The starting design is a 123-residue nanobody set against a DUF995 domain-containing protein from Hyphomicrobiales.

Target sequence: MTICKSARVRCQRGFRMITTFAWVASSFIAPAVAAAQSVEQPSGTRAMTAFEVYALYKNKSWQWVNGAGYMTDAGRQFSAWSEGEKGKTWAEGRWVISDTGALCLDATWHSEQGAFPAKTCFSHRLGGGTIYQKREPDGEWYVFRHANAREDDEAHKLVPSDLVSQQRDSIKTALGMTQLPQQ

Starting design: EVQLVESGGGLVQPGGSLRLSCAASGFTFSSYTMSWVRQAPGKGLEWIGRIYTNGETEYNPSLESLVTISRDNSKNTLYLQMNSLRAEDTATYYCARHDKYFPFYGYGSMDYWGQGTTVTVSS

Predicted starting complex, target first:
Amino acid sequence: MTICKSARVRCQRGFRMITTFAWVASSFIAPAVAAAQSVEQPSGTRAMTAFEVYALYKNKSWQWVNGAGYMTDAGRQFSAWSEGEKGKTWAEGRWVISDTGALCLDATWHSEQGAFPAKTCFSHRLGGGTIYQKREPDGEWYVFRHANAREDDEAHKLVPSDLVSQQRDSIKTALGMTQLPQQ
Amino acid sequence: EVQLVESGGGLVQPGGSLRLSCAASGFTFSSYTMSWVRQAPGKGLEWIGRIYTNGETEYNPSLESLVTISRDNSKNTLYLQMNSLRAEDTATYYCARHDKYFPFYGYGSMDYWGQGTTVTVSS
């Protein structure tokens, strides 16, 4: 067991250990799904080009345990929603790519308690058909997508459909209705 | 269980300085990115900044010249140094832990919060 999370599981996520697991369910999801594995920066790889990163993410939703983010091609718009112990949040902003293989999600997250600007960046390297990813600045390199696809690939959480807009709009409306009226 | 306890708040004169502490327990402190957040009376939450596991920091641009975040992993303690305090810095100050499995930084990634410590800037 070398990694975590995923579960995707998860993971932790309400299951933590256990663990974890994947979409229709919460912390009770089956523990059989292997989490993504951390690696040292792999030798014999190159930074992905901006075009390669664009093709990987355009018009896809990237899922996590209680939320998703959508990278709309038109206007490079990014939208997202999430739900945790502190309640529901939604986000809007842009996804930005660079010639050094980076994807940056530059958005404002809205909650019942206020608005929080945040930028989260990920670096990508490619070697032997395998894509490696790192969350900047202090994340570890891990295999995002194996050359020969595996069940535990994080890339399986990228889905070519909009899994976000309806849920984001629902949260946005609900947050507008939770403010106490002033008399 | 995860606990975060802020301390060091109190009354301070305008132009003064103050260092807040956040004592962490119940988790491996050195493995988590941490943030400071504040709430002025009658206002929403305002993110101040965060410090990553490698010691790098990121600040709210509006506060960057006024604050410094540091951590001492050997003492499981997070610090906020504030200088040149103004009346508008009167607030309750919270420390918060970022879930290391949440993919994005933002409000939703802060899974545990302290009770807060209150800073009043007044002559």
């Amino acid at each position: 067991m070398t990694i975590c999370k995923s579960a995707r599981v998860r993971c932790q996520r309400g299951f933590r250990m256990i663990t974890t697991f994947a979409w229709v369910a919460s912390s009770f999801i089956a523990p059989a799904v292997a989490a993504a594995q951390s690696v040292e920066q792999p030798s014999g790889t190159r930074a992905m080009t901006a075009f390669e990163v664009y093709a990987l993410y355009k018009n896809k939703s990237w899922q996590w345990v209680n939320g998703a983010g959508y990278m709309t091609d038109a206007g490079r718009q990014f939208s997202a929603w999430s739900e945790g112990e502190k309640g529901k949040t939604w986000a809007e902003g842009r996804w930005v790519i660079s010639d050094t293989g980076a994807l940056c999600l530059d958005a404002t997250w809205h909650s019942e308690q206020g608005a929080f600007p945040a930028k989260t960046c990920f670096s990508h390297r490619l070697g032997g058909g395998t894509i490696y990813q790192k969350r900047e600045p202090d994340g570890e390199w891990y295999v995002f997508r194996h050359a020969n696809a595996r069940e535990d690939d994080e890339a399986h959480k990228l889905v070519p459909s909009d899994l976000v807009s309806q849920q984001r709009d629902s949260i946005k409306t609900a947050l507008g209705m939770t403010q106490l009226p002033q008399q | 269980e995860v606990q975060l306890v802020e301390s060091g708040g109190g009354l301070v004169q305008p132009g003064g300085s103050l260092r807040l502490s956040c004592a962490a327990s119940g988790f491996t402190f050195s493995s988590y990115t941490m943030s400071w957040v504040r709430q002025a009376p009658g206002k929403g939450l305002e993110w101040i900044g965060r410090i990553y596991t490698n010691g790098e920091t990121e600040y709210n641009p509006s506060l960057e010249s006024l604050v410094t975040i540091s951590r001492d992993n050997s003492k499981n303690t997070l610090y906020l140094q504030m200088n040149s305090l103004r009346a508008e810095d009167t607030a309750t100050y919270y420390c918060a832990r970022h879930d290391k499995y949440f993919p994005f930084y933002g409000y939703g990634s802060m899974d545990y919060w302290g009770q807060g410590t209150t800073v009043t800037v007044s002559s």

All structures and binding outcomes here are computed predictions, not laboratory measurements. Residues are numbered sequentially along each chain, without an antibody numbering scheme.

The binder lays its CDR3 loop across the target's strands. Binder F102, P103 and F104 gather around target W64, while binder Y105 meets target T120 and R135. Binder Y107 and M110, with framework residues V37, L45 and W47, surround target F116. CDR2 rests against the target loop carrying P137 and D138.

## Design 1: P103W and M110Y

The variant with P103W and M110Y is predicted to bind about as strongly as the starting design. In CDR3, tryptophan keeps the proline's contact with target W64 and adds W62 and F122, but gives up a backbone hydrogen bond to R135. Tyrosine lies on target F116 as methionine did. The pose shifts and contacts with target K86 disappear, so gains and losses may cancel. Neither change is kept.

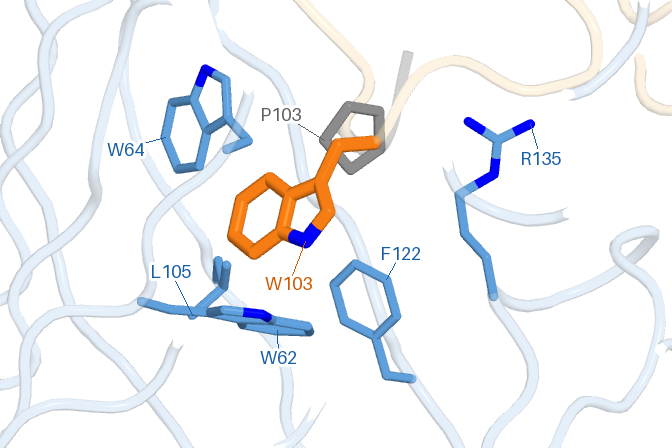
P103W beside target W62, W64, F122 and R135, with the old side chain gray, the new one orange and target residues blue. Only one of the repeated predictions is pictured each time, with dashes for its possible hydrogen bonds; the description keeps to bonds found in a majority of the models.

## Design 2: N54S and E56D

Under N54S and E56D, predicted affinity moves downward. These CDR2 positions originally rest on target D138 and P137 respectively, and neither replacement holds a lasting contact, probably because both are shorter. New hydrogen bonds from binder T33 and Y105 to target D138 do not appear to compensate. The starting design stays.

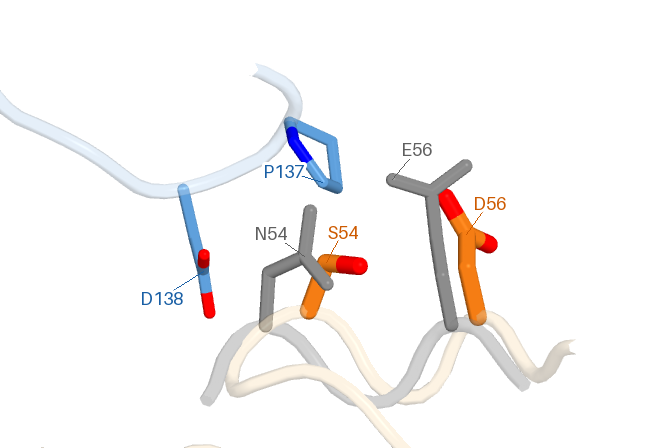
N54S and E56D beside target P137 and D138.

## Design 3: Y52N and Y105D

With Y52N and Y105D, predicted binding goes down sharply. In CDR2, asparagine hydrogen-bonds to target D138 but leaves P137. In CDR3, aspartate forms a salt bridge with target R135, losing the tyrosine's packing there and the backbone bond to target T120. The binder adopts a different pose. Either missing ring could be responsible, and both changes are dropped.

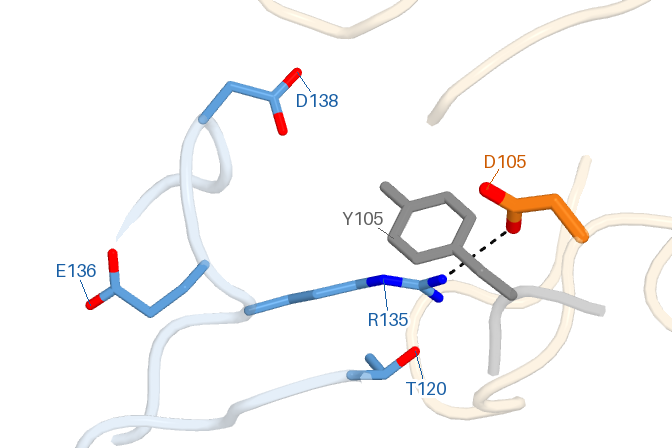
Y105D near target T120, R135, E136 and D138.

## Design 4: S31R

As a result of S31R, modelled affinity is neither appreciably gained nor lost. The pose shifts, but neither serine nor arginine at this CDR1 position engages the target consistently, which may explain the indifference. The change is set aside.

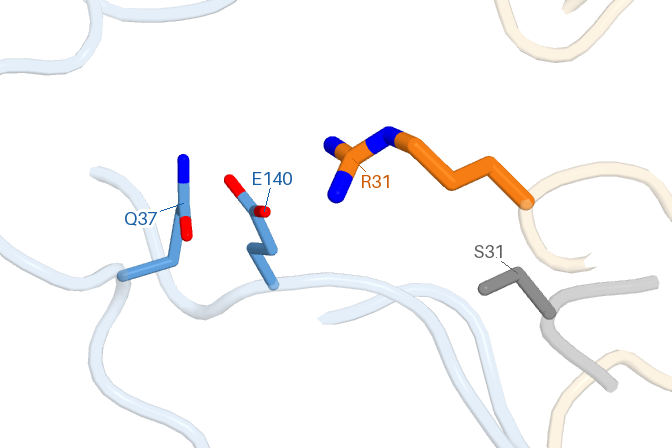
S31R with target Q37 and E140.

## Design 5: F102Y

The F102Y variant is predicted to bind less strongly than the best design so far, still the starting one. With its added hydroxyl, this CDR3 residue hydrogen-bonds to target W64 and S82 but no longer packs against S82. The pose shifts, and binder Y107 leaves target K86. A hydroxyl must shed water to enter an interface, and the new bonds may not repay that cost. Phenylalanine stays.

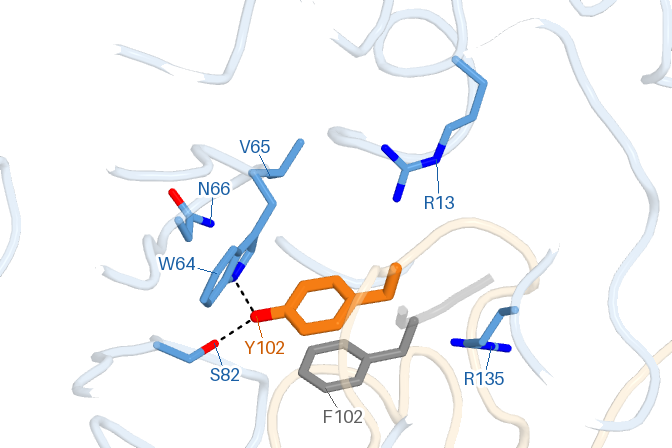
F102Y beside target W64, S82 and R135.

## Design 6: F104V

Under F104V, computed affinity moves upward. The CDR3 phenylalanine touches target W64, L105, W109, T120 and F122, whereas valine settles against W64, W109 and T120. The contacts alone do not explain the gain, though a compact hydrophobic group may fit this largely aromatic patch with less strain. F104V is carried forward.

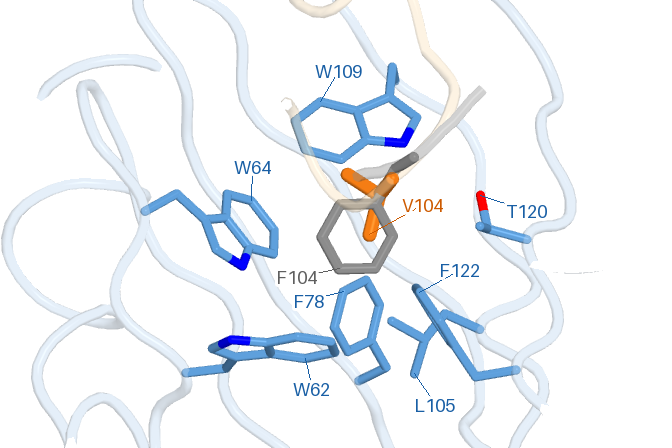
F104V among target W64, L105, W109, T120 and F122.

## Design 7: T53N

With T53N, predicted binding goes down from that of the F104V design. This CDR2 threonine hydrogen-bonds to target D138 through both backbone and side chain, while asparagine merely leans on it. Binder N54, E56 and P103 also lose contacts, although binder T33 and Y105 gain bonds to target D138. Threonine seems to hold the loop in register, and it is retained.

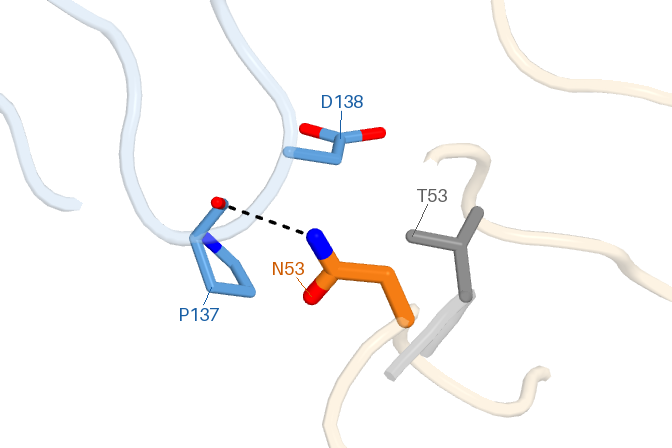
T53N beside target P137 and D138.

## Design 8: Y101D

Y101D brings a gain in predicted affinity. In the best design so far, this CDR3 tyrosine lies against target S6 and V9. Aspartate only grazes target R10, and binder Y105 gains a backbone hydrogen bond to target W109. A negative charge may suit the nearby arginine, or the loop may simply seat better. Y101D joins F104V.

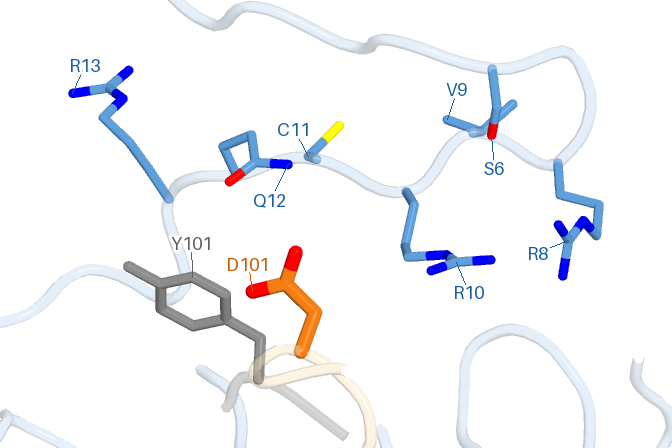
Y101D near target S6, V9 and R10.

## Design 9: Y105E

The Y105E variant is expected to bind far less strongly than the best design so far. Glutamate preserves this CDR3 position's backbone bonds to target W109 and T120 and forms a salt bridge with R135. However, the tyrosine's packing against target T120 and R135 disappears, and binder Y107 leaves target T89. As design 3 also suggests, a complementary charge seems a poor substitute for the broad ring. Tyrosine stays.

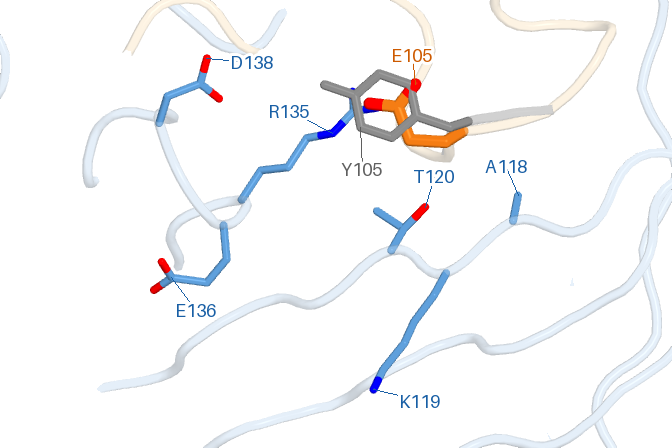
Y105E near target K119, T120 and R135.

## Design 10: V104F

Under V104F, modelled affinity moves downward. Restoring the CDR3 phenylalanine adds contacts with target W62, F78 and L105, but packing against W109 is lost, as is the backbone bond from binder Y105 to that residue. The larger ring may push the loop out of its preferred seat. This agrees with design 6, and valine is kept.

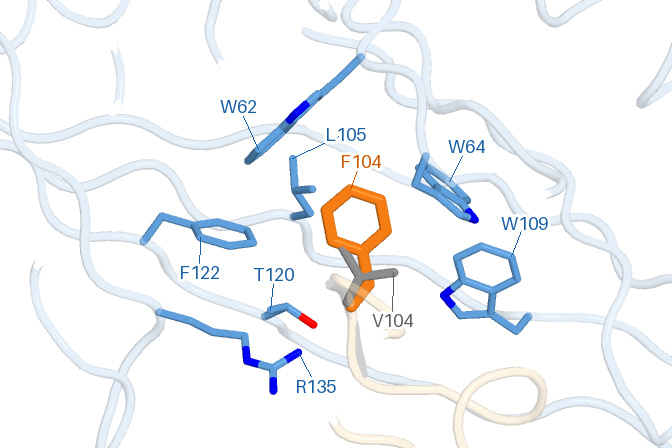
V104F among target W62, W64, L105 and W109, with the old binder laid onto the new pose.

## Design 11: E56I

With E56I, predicted binding stays roughly put. Isoleucine rests on target P137 just as glutamate does, and binder Y105 picks up a hydrogen bond to target R135. This CDR2 contact apparently does not depend on charge. The change is not adopted.

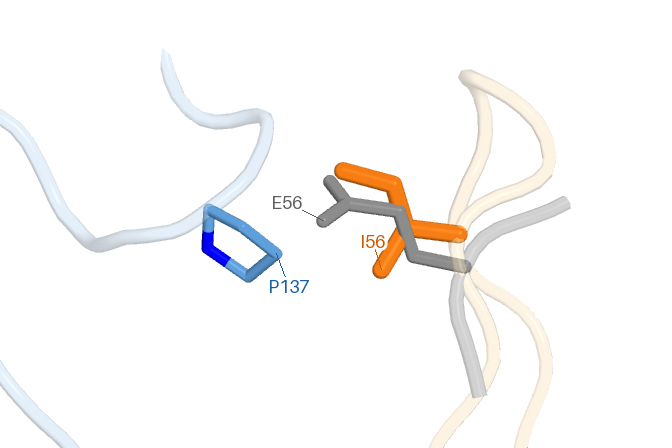
E56I beside target P137.

## Design 12: E56Y and Y105L

As a result of E56Y and Y105L, much predicted affinity is lost. The new CDR2 tyrosine still meets target P137. In CDR3, leucine touches target R135 but loses the packing against T120 and the backbone bond to W109. Binder V37, F102 and V104 lose contacts too. Designs 9 and 11 make Y105L the likelier cause, although neither change is tested alone. Both are discarded.

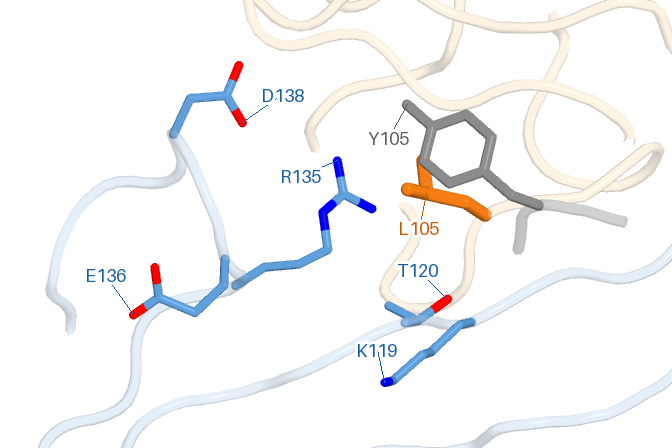
Y105L near target K119, T120 and R135.

## Design 13: D101Y and D111F

The variant with D101Y and D111F is predicted to bind far less strongly than the best design so far. Both changes remove CDR3 acids near target R10. Tyrosine lies against target V9, while phenylalanine trades a salt bridge with target R10 for a glancing contact with E85. Binder V37 and L45 also come off target F116. Lost charge pairing plausibly contributes, but each change's share is unclear. Both aspartates remain.

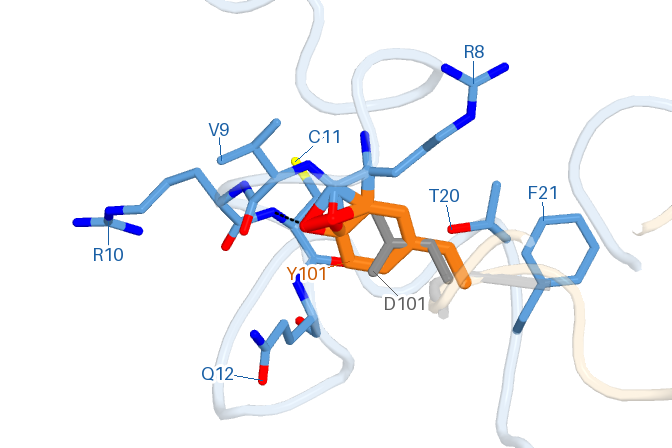
D101Y near target R8, V9 and R10.

## Design 14: S31R and G108D

Under S31R and G108D, computed affinity moves upward. The CDR1 arginine again finds no stable partner. In CDR3, glycine only brushes target S82 and T89, whereas aspartate hydrogen-bonds to both and to the backbone of G84, fitting against S82, E83 and G84. A carboxylate is well suited to such hydroxyl and backbone donors. Since S31R alone made little difference earlier, G108D probably supplies the gain. Both are carried forward.

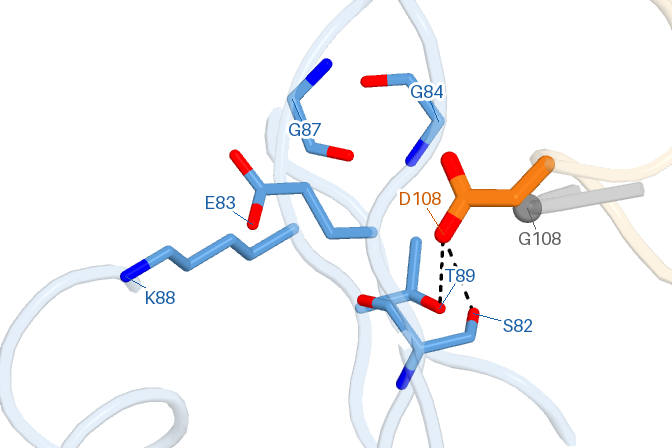
G108D beside target S82, E83, G84 and T89.

## Design 15: Y52L

With Y52L, predicted binding goes down. Leucine keeps this CDR2 position on target P137 but loses D138, and binder T53 and N54 also let go of that aspartate. New contacts, including those from binder R50 to target P117 and A118, seem insufficient in exchange. The tyrosine may help position its neighbours, and it stays.

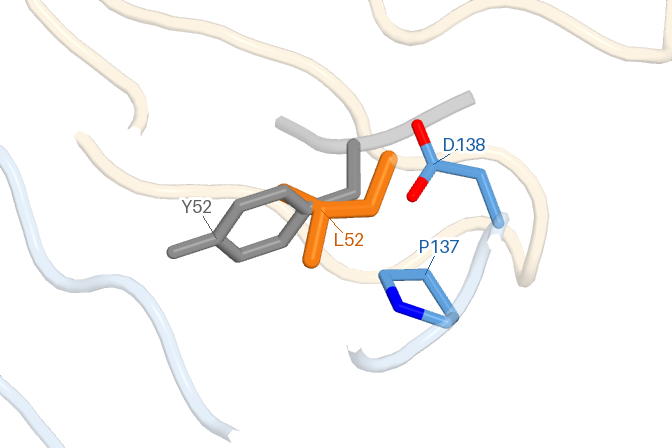
Y52L beside target P137 and D138.

## The final design and what the target wants

The best overall is design 14, which carries S31R, Y101D, F104V and G108D. It is predicted to bind far better than the start, with a confidently modelled interface.

Final design: EVQLVESGGGLVQPGGSLRLSCAASGFTFSRYTMSWVRQAPGKGLEWIGRIYTNGETEYNPSLESLVTISRDNSKNTLYLQMNSLRAEDTATYYCARHDKDFPVYGYDSMDYWGQGTTVTVSS

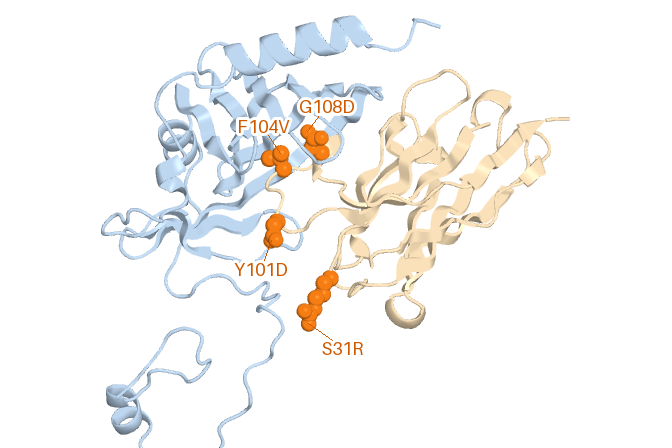
The whole final complex, with the target pale blue, the binder pale orange and side chains that differ from the start as orange spheres.

The predictions favor a CDR3 that fits closely against the target's strands. That means a compact hydrophobic residue at binder position 104, facing target W64 and W109, and tyrosine at 105, lying on target T120 and R135. Phenylalanine is preferred to tyrosine at 102. Aspartate at 108 suits the donors of target S82, G84 and T89, and acids at 101 and probably 111 are favored near target R10.

Around this core, the favored designs keep binder Y52 and T53 on the target's P137–D138 loop, with enough reach at 54 and 56 to touch it. They also retain hydrophobic cover for target F116 from binder V37, L45, W47, Y107 and M110. Binder position 31 tolerates arginine, and 56 tolerates isoleucine.

The predictions argue against replacing Y105, enlarging V104 to phenylalanine, removing the acids at 101 and 111 together, or loosening CDR2's hold on target D138. An added hydrogen bond or salt bridge appears to be a poor trade here when it displaces packing that already fits.